Designing an antibody Fv against a glutaredoxin-like protein from Chloroflexota

The target, a Chloroflexota glutaredoxin-like protein or one domain of it: MSSDQINMYGTTWCGDCARSKRLLERLGVPYDWHNIEQDEKARAYVIEVNHGNRSVPTIVFPDGSVLVEPSDAELEKMVRAAGLK

The starting Fv: VH: QVQLQESGPGLVKPSETLSLTCTVSGFSVSSYRLHWVRQAPGKGLEWLGVIKYNGGTNYNTPFTSRLTISVDTSKNQFSLKLSSVTAADTAVYYCARFDEGVFDHWGQGTLVTVSS VL: EIVLTQSPDFQSVTPKEKVTITCRASQSIDLFLHWYQQKPDQSPKLLIKHTSELVSGIPSRFSGSGSGTDFTLTINSLEAEDAATYYCQQNFAYPYTFGQGTKLEIK

Backbone model:
Amino acid sequence: MSSDQINMYGTTWCGDCARSKRLLERLGVPYDWHNIEQDEKARAYVIEVNHGNRSVPTIVFPDGSVLVEPSDAELEKMVRAAGLK
Amino acid sequence: QVQLQESGPGLVKPSETLSLTCTVSGFSVSSYRLHWVRQAPGKGLEWLGVIKYNGGTNYNTPFTSRLTISVDTSKNQFSLKLSSVTAADTAVYYCARFDEGVFDHWGQGTLVTVSS
Amino acid sequence: EIVLTQSPDFQSVTPKEKVTITCRASQSIDLFLHWYQQKPDQSPKLLIKHTSELVSGIPSRFSGSGSGTDFTLTINSLEAEDAATYYCQQNFAYPYTFGQGTKLEIK
Repeated sequence: MSSDQINMYGTTWCGDCARSKRLLERLGVPYDWHNIEQDEKARAYVIEVNHGNRSVPTIVFPDGSVLVEPSDAELEKMVRAAGLK
Repeated sequence: QVQLQESGPGLVKPSETLSLTCTVSGFSVSSYRLHWVRQAPGKGLEWLGVIKYNGGTNYNTPFTSRLTISVDTSKNQFSLKLSSVTAADTAVYYCARFDEGVFDHWGQGTLVTVSS
Repeated sequence: EIVLTQSPDFQSVTPKEKVTITCRASQSIDLFLHWYQQKPDQSPKLLIKHTSELVSGIPSRFSGSGSGTDFTLTINSLEAEDAATYYCQQNFAYPYTFGQGTKLEIK
């Protein structure tokens, strides 16, 4: 199933995840949130993409591009490159 | 069961490179974010930087040009190198494991003195 | 950089008293504020994670509260073993930072 929005995978204890959420919200960019502690399929996806690690946040763009544990600068750059802002 | 232990020279000359190793047991260095924190005598805790699962690093701003954190998975160790040291780099150096957003285990700390 | 400012820097206290230590962040860090205890010549020890979650094995006299920019560590009935320096720490954004510390001594 394709998605028109960014999909962010993470946990509620993850400060980096909260920061990336705030950036997208500040930019007015919608995203879907997936808590990997509560969603087994989301957790399996994160582990697969990160070669066995539960690296959070893992952020997936509509074109399939993936950012892992990005800085705000990296995330904003990718958002703009994808035409989402 | 989880243990971290810093090792390295306790005395380093100004302008040289400070080099420390953290040896860990009870977990794999490849499974956690691993940090270095220091504390100058009589002062507070100062975060130096982190090495993450994928080998990526983030360093505290004053150290970006002088600090290297690396991992040796075969020895289950990670290390710190701080170049061009001065007396201001005299401190107790701690390695720490980061899990679920917090520093849950710390080494005992090792004092490094920068002096001629 | 997110600056954490603790208050007070130092407090001399009597056993059984309630002690309150504050930590103020220079910008909102949501709930991503943690408290560590450091006794003389020892490494830091985690007390409270995510503002208010007491770590297993830590006495219930310790509690934490706050959100956003203002956070508090409370010791409801101080014991002699609580003489130590206390640090708040944030992991909301790199670089991670600590407060300057609050030293508690027993009268």

All structures and binding effects described here were computed, not measured, and however plausible they remain predictions.

1. The first substitution was L:L31K in CDR-L1 (H: and L: mark the binder's heavy and light chains, target residues have no prefix, and each chain is numbered sequentially). The leucine had made no lasting contact. With L:L31K in place, the target was predicted to be engaged better than by the starting design, and this variant became the running best. The lysine only grazed T12, while H:R33 lost its hydrogen bond to the V56 backbone and L:D30 its salt bridge with R22, so the contacts did not explain the gain.

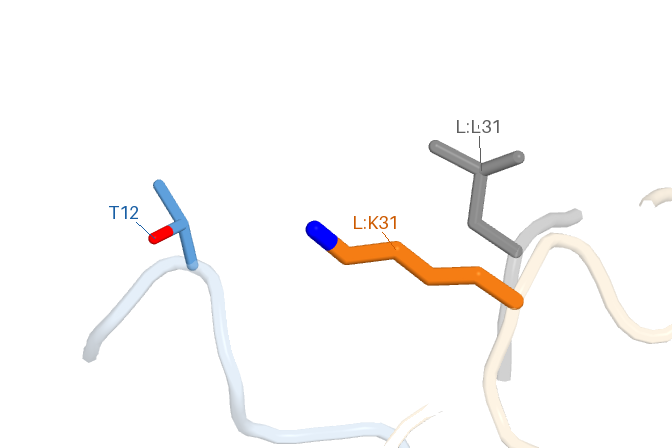
L:L31K beside T12, with the old side chain in gray, the new one in orange and the target in blue. These views use one predicted model apiece and draw its polar contacts as dashes; the text follows the consensus of the predictions, so the two can differ.

2. L:F32I was paired with L:Y96S in CDR-L3. The phenylalanine had rested against W13, C14, G15 and A18, and the tyrosine had hydrogen-bonded to D16. With both substitutions, the binder was predicted to grip the target far worse than the running best. No reliable complex emerged. Losing a flat ring, a hydrogen bond or both could have been responsible.

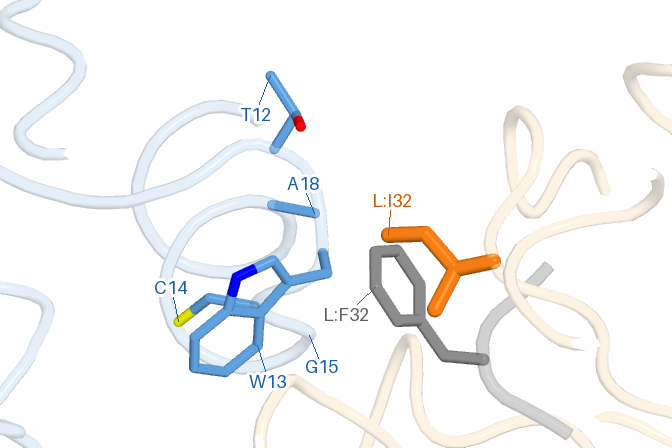
L:F32I near W13, C14, G15 and A18.

3. H:N54L changed a CDR-H2 residue that had brushed V68, and H:F98Y a CDR-H3 residue without a stable contact. Following these substitutions, predicted binding was reduced, and they were dropped. The binder's placement was uncertain, and the sparse original contacts offered no explanation.

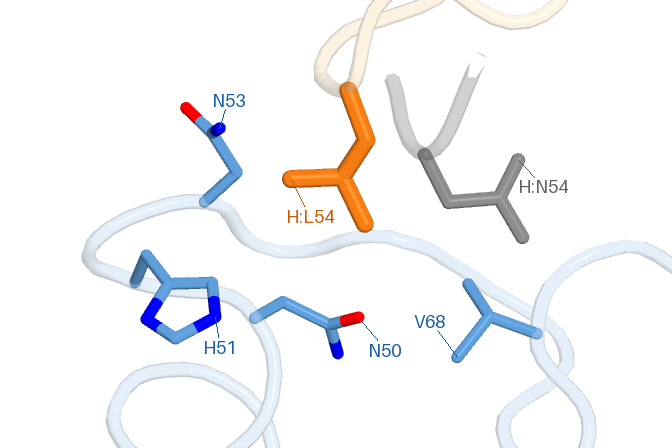
H:N54L with N50, H51, N53 and V68.

4. L:F32I returned, now with L:A93W in CDR-L3. The phenylalanine had covered the patch from W13 to A18, whereas the alanine had just reached R19. On assessment, this variant was predicted to underperform the running best by a wide margin. Its contacts could not be assigned. Branched isoleucine may have replaced the ring poorly, or tryptophan may have crowded R19.

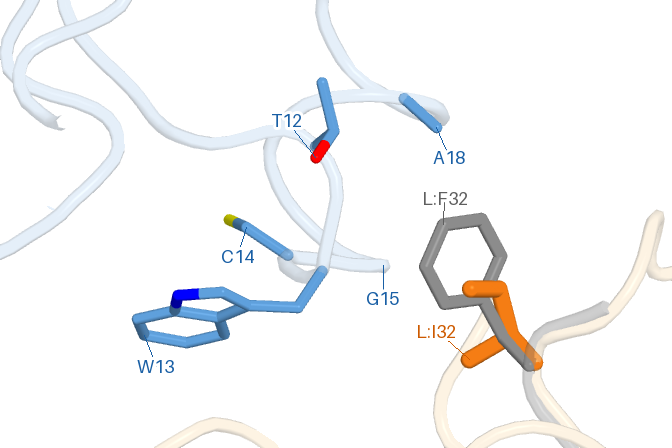
L:F32I laid onto the earlier design's pose, near W13, C14, G15 and A18.

5. H:K52H in CDR-H2 came with L:N91S in CDR-L3. The lysine had lain against E69, hydrogen-bonded to its backbone and formed a salt bridge with E74; the asparagine had skimmed G15 and D16. Computed binding went down, and the running best stood. There was no dependable pose, but a shorter, mostly neutral histidine would plausibly serve that acidic patch less well than lysine.

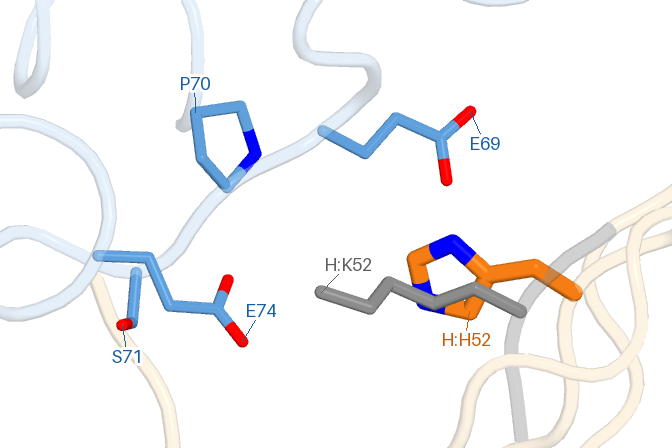
H:K52H beside E69, P70, S71 and E74.

6. H:N54E and L:N91R put charges in place of asparagines that had lightly touched the target, the former at V68 and the latter at G15 and D16. With these in place, the target was predicted to be engaged far worse than by the running best. The complex was left unresolved. Arginine may have been too bulky beside G15 despite the nearby acid, although its effect could not be separated from the glutamate's.

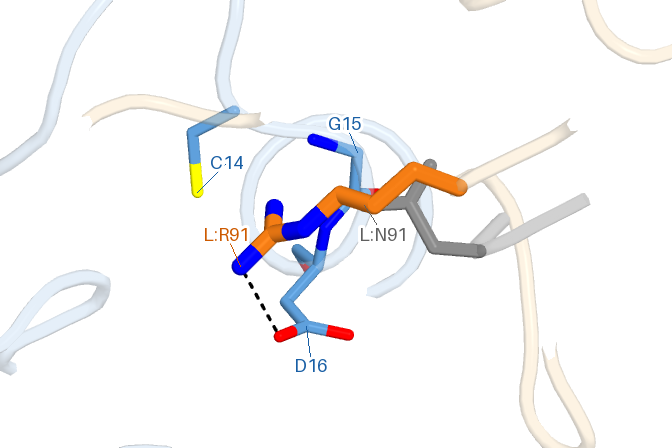
L:N91R beside C14, G15 and D16.

7. H:G101Q in CDR-H3 accompanied L:Y94V in CDR-L3. The glycine had made glancing contact with W13, and the tyrosine with D16 and R19. With this pair, the binder's modelled grip was far worse than that of the running best, and no trustworthy pose was found. Glycine may have been needed for its small size or its backbone freedom.

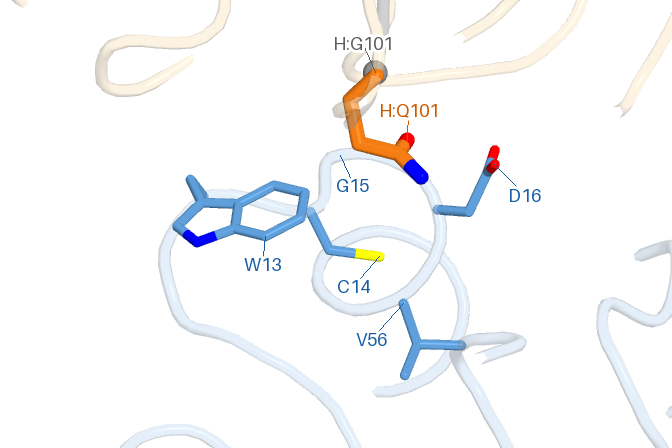
H:G101Q with W13, G15, D16 and V56.

8. H:Y53D in CDR-H2 was combined with L:F32Y. H:Y53 had leaned on N50, H51 and N53 and hydrogen-bonded to the N50 backbone, while L:F32 had covered W13, C14, G15 and A18. Following these substitutions, predicted binding was greatly enhanced, giving a new running best. L:Y32 kept the ring's packing and added a hydrogen bond to the T12 backbone. H:D53 hydrogen-bonded to S55, though it sat near the like charge of E69, and H:R33 regained its bond to the V56 backbone. Adding polar contacts while preserving the L:32 ring probably helped, but neither substitution could be credited alone.

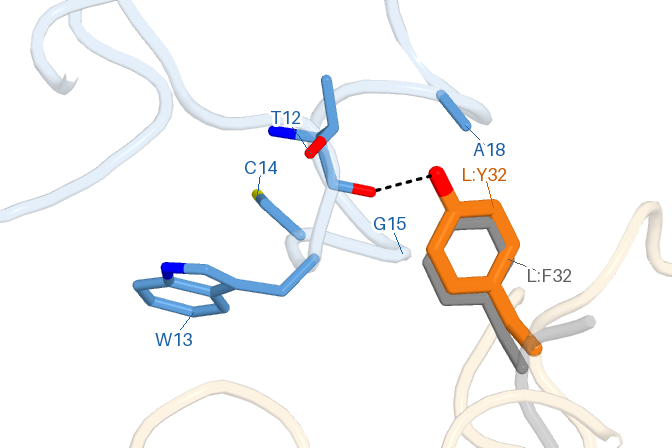
L:F32Y with T12, W13, C14, G15 and A18.

9. L:D30E in CDR-L1 was tried with L:N91S. The aspartate had by now only a marginal contact with R22, as had the asparagine with G15 and D16. This variant was predicted to outperform the running best, and replaced it. L:E30 formed a salt bridge with R22, L:S91 kept the same faint contacts, and L:F92 ceased to lie against R22. Glutamate's extra methylene probably brought the charge within better reach. Since L:N91S was acceptable here, suspicion for variant 5 fell more on H:K52H.

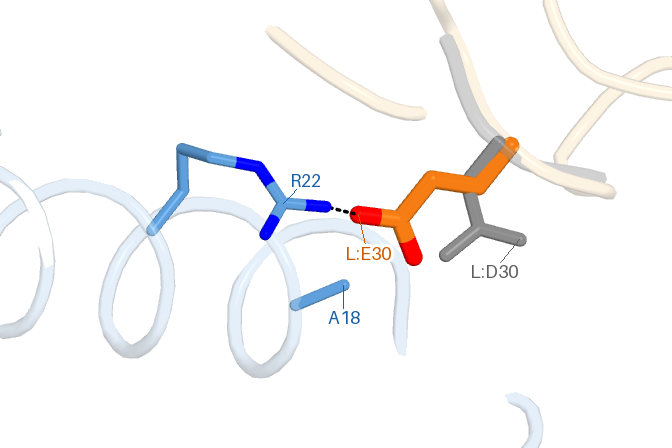
L:D30E beside A18 and R22.

10. H:D53Y and L:Y32I replaced the aspartate bonded to S55 and the tyrosine that had bonded to T12 and covered the W13 patch. Predicted binding went down steeply, and neither was kept. No pose was credible. Tyrosine at H:53 had supported a defined complex earlier, which made the missing L:32 ring the likelier cause.

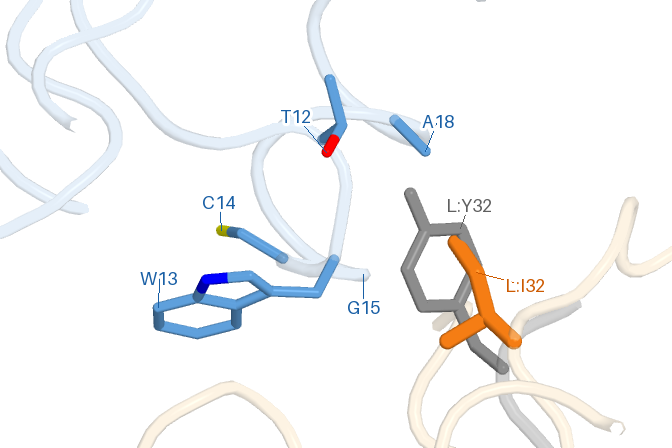
L:Y32I near T12, W13, G15 and A18.

11. H:E100S in CDR-H3 was paired with L:Y32I. Both original side chains had pressed against W13. With these substitutions in place, the target was expected to be engaged far worse than by the running best. The new contacts were uncertain, but trimming both residues may have left the large indole of W13 poorly covered.

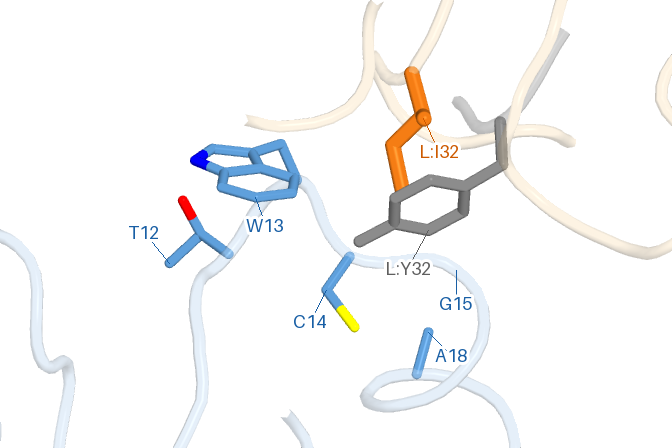
L:Y32I with T12, W13, C14, G15 and A18.

12. H:N54D changed a residue at the fringe of V68 and E69, and L:Y32R replaced the ring on the W13 patch. With them, the binder was predicted to grip far worse than the running best, and it could not be placed reliably. A flexible, charged arginine was probably ill suited to that uncharged surface, though the new aspartate could also have been repelled by E69.

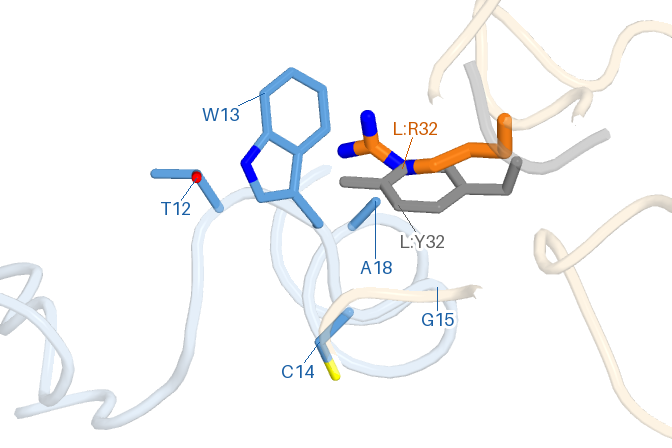
L:Y32R near T12, W13, C14, G15 and A18.

13. L:A93D and L:Y94S altered neighbours in CDR-L3. The alanine had grazed R19, and the tyrosine D16 and R19. Following these substitutions, computed binding was enhanced, and the variant became the running best. L:D93 lay against R19 and formed a salt bridge with it, while L:S94 made no persistent contact. Elsewhere, H:D53 gained packing and a hydrogen bond with N53. Pairing an acid with the helix's arginine was the most evident explanation, although the serine's share was unknown.

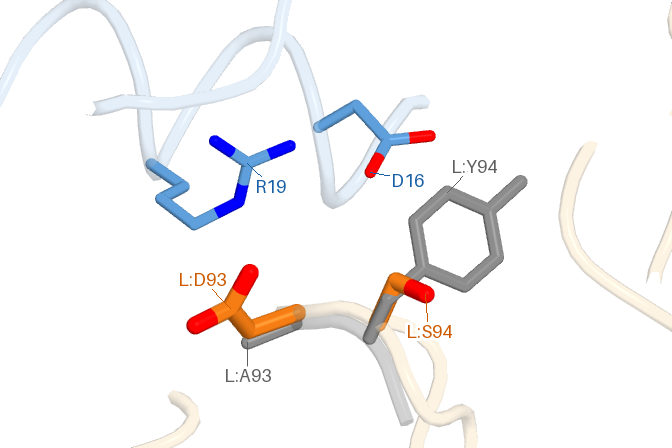
L:A93D and L:Y94S beside D16 and R19.

14. H:K52H was combined with H:G101V. The lysine had held E69 through packing and a backbone hydrogen bond, and the glycine had brushed W13. Once assessed, the binder was predicted to fall far short of the running best. It had no well-defined pose. As suspected in variants 5 and 7, lysine's reach or glycine's compactness may have mattered.

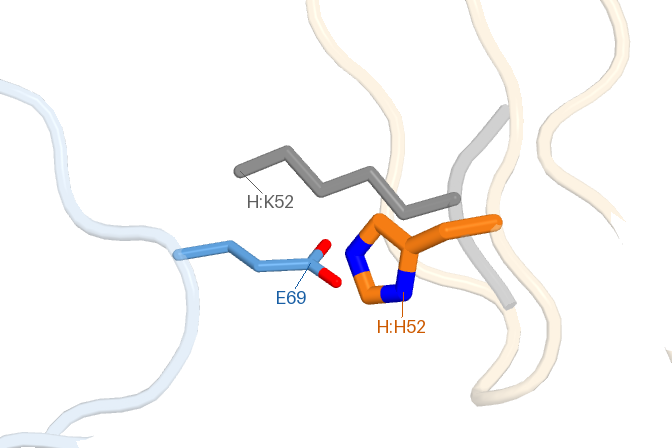
H:K52H laid onto the earlier design's pose, beside E69.

15. H:D53H and L:E30Y each removed an acid. The aspartate had hydrogen-bonded to N53 and S55, and the glutamate had paired with R22. Modelled binding went down sharply, leaving the running best unchanged. H:H53 packed against N53 and S55 but hydrogen-bonded only to S55, and L:Y30 met R22 through packing and a hydrogen bond. Both sites thus stayed in contact, suggesting that added bulk did not repay the lost salt bridge and N53 bond.

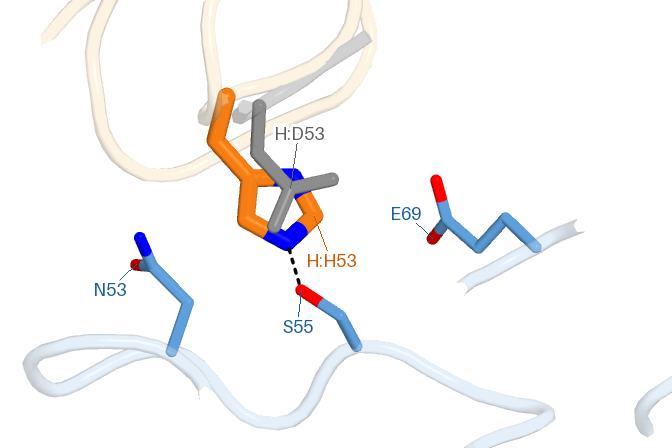
H:D53H with N53, S55 and E69.

16. L:Y32I came with L:F92Y in CDR-L3. L:Y32 had spanned the patch from T12 to A18, and L:F92 had rested on A18 and R19, its backbone hydrogen-bonding to R19. With these in place, predicted engagement was far worse than for the running best. L:I32 touched only W13. L:Y92 lay against A18 and R22 and hydrogen-bonded to R22, which lost its salt bridge with L:E30. H:D53 let go of N53, and H:K52 gained a salt bridge with D16 but approached the like charge of R19. The shrunken footprint at L:32 fitted the need for a ring, though the disturbance at R22 may have contributed.

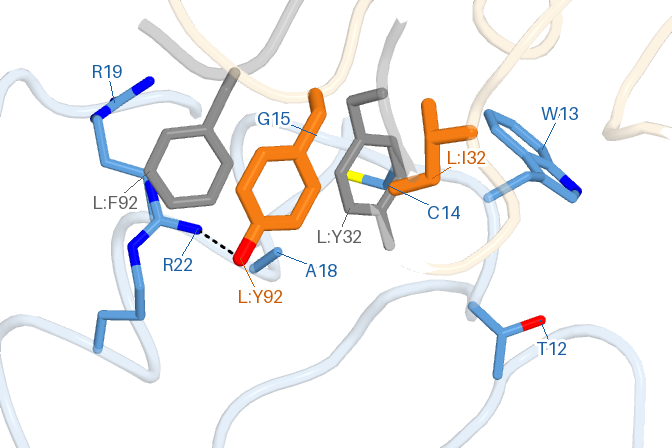
L:Y32I and L:F92Y with W13, A18, R19 and R22.

17. H:N54R replaced an asparagine now without a steady contact, and L:S91D a serine that had skimmed G15 and D16. With this pair, the binder's expected grip was far worse than that of the running best. Yet H:R54 hydrogen-bonded to N50 and leaned on V68, and L:D91 bonded to the G15 backbone, while H:D53 lost its packing with N53. These contacts did not explain so large a drop; an acid placed near D16 was one possible cost.

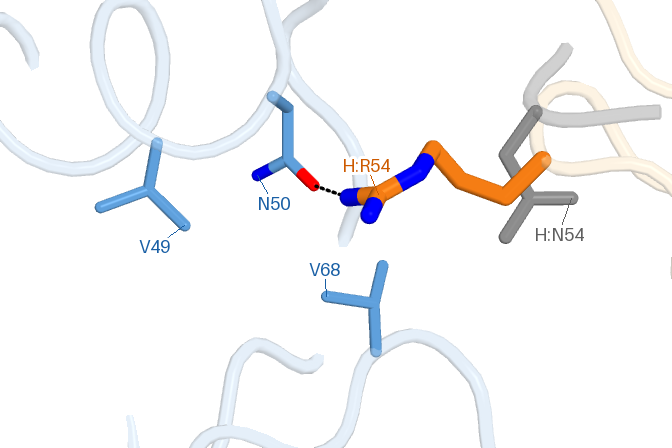
H:N54R beside V49, N50 and V68.

18. L:Y32P alone replaced the tyrosine that had bonded to the T12 backbone and covered W13, C14, G15 and A18. Following this substitution, predicted binding was greatly reduced, and it was discarded. No convincing complex remained. Here the loss belonged to L:32 alone, although proline may have distorted the loop as well as removing the aromatic ring.

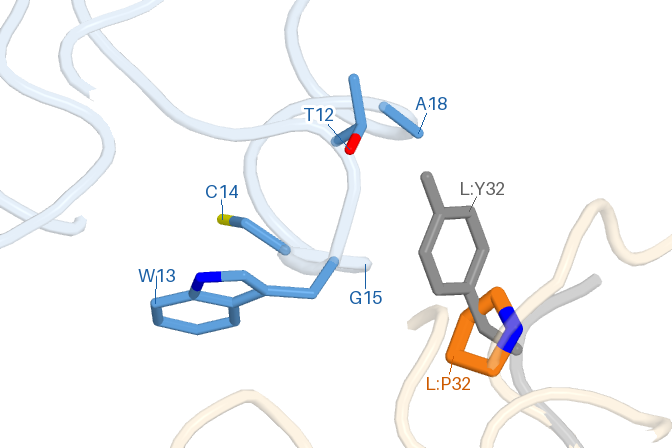
L:Y32P laid onto the earlier design's pose, near T12, W13, G15 and A18.

The best design overall was variant 13, predicted to bind far better than the start. It carried H:Y53D, L:D30E, L:L31K, L:F32Y, L:N91S, L:A93D and L:Y94S.

Its sequence: VH: QVQLQESGPGLVKPSETLSLTCTVSGFSVSSYRLHWVRQAPGKGLEWLGVIKDNGGTNYNTPFTSRLTISVDTSKNQFSLKLSSVTAADTAVYYCARFDEGVFDHWGQGTLVTVSS VL: EIVLTQSPDFQSVTPKEKVTITCRASQSIEKYLHWYQQKPDQSPKLLIKHTSELVSGIPSRFSGSGSGTDFTLTINSLEAEDAATYYCQQSFDSPYTFGQGTKLEIK

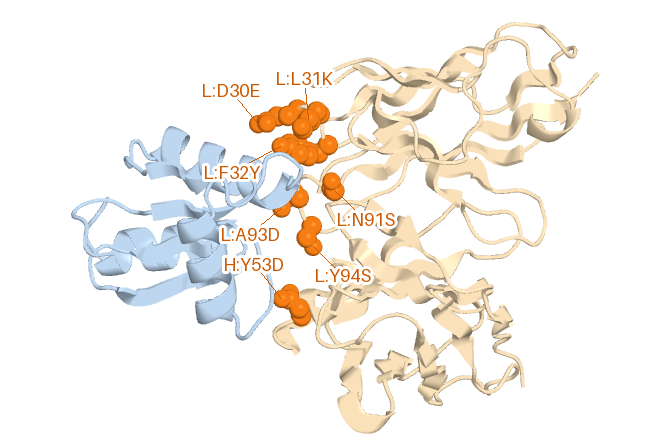
The whole final complex, with the target in pale blue, the binder in pale orange and side chains that differ from the start as orange spheres.

Against this target, the predictions favored an aromatic ring at L:32, where the W13 loop runs into a helix. The best design used tyrosine, which also reached the T12 backbone. Around it, L:K31 bonded to the same backbone, and L:H50 and H:E100 flanked W13. They also favored matched charges: acids at L:30 and L:93 for R22 and R19, and arginine at H:33 for D16 and E69. Further support came from L:F92 on A18 and R19, L:Y96 bonding to D16, H:K52 reaching E69, and a short hydrogen-bond acceptor, aspartate, at H:53 for N53 and S55.

The predictions disfavored every non-aromatic residue tried at L:32. With less certainty, because these substitutions came in pairs, they also argued against histidine at H:52, replacing H:N54, enlarging H:G101, putting a charge at L:91, and trading the acids at H:53 and L:30 for rings.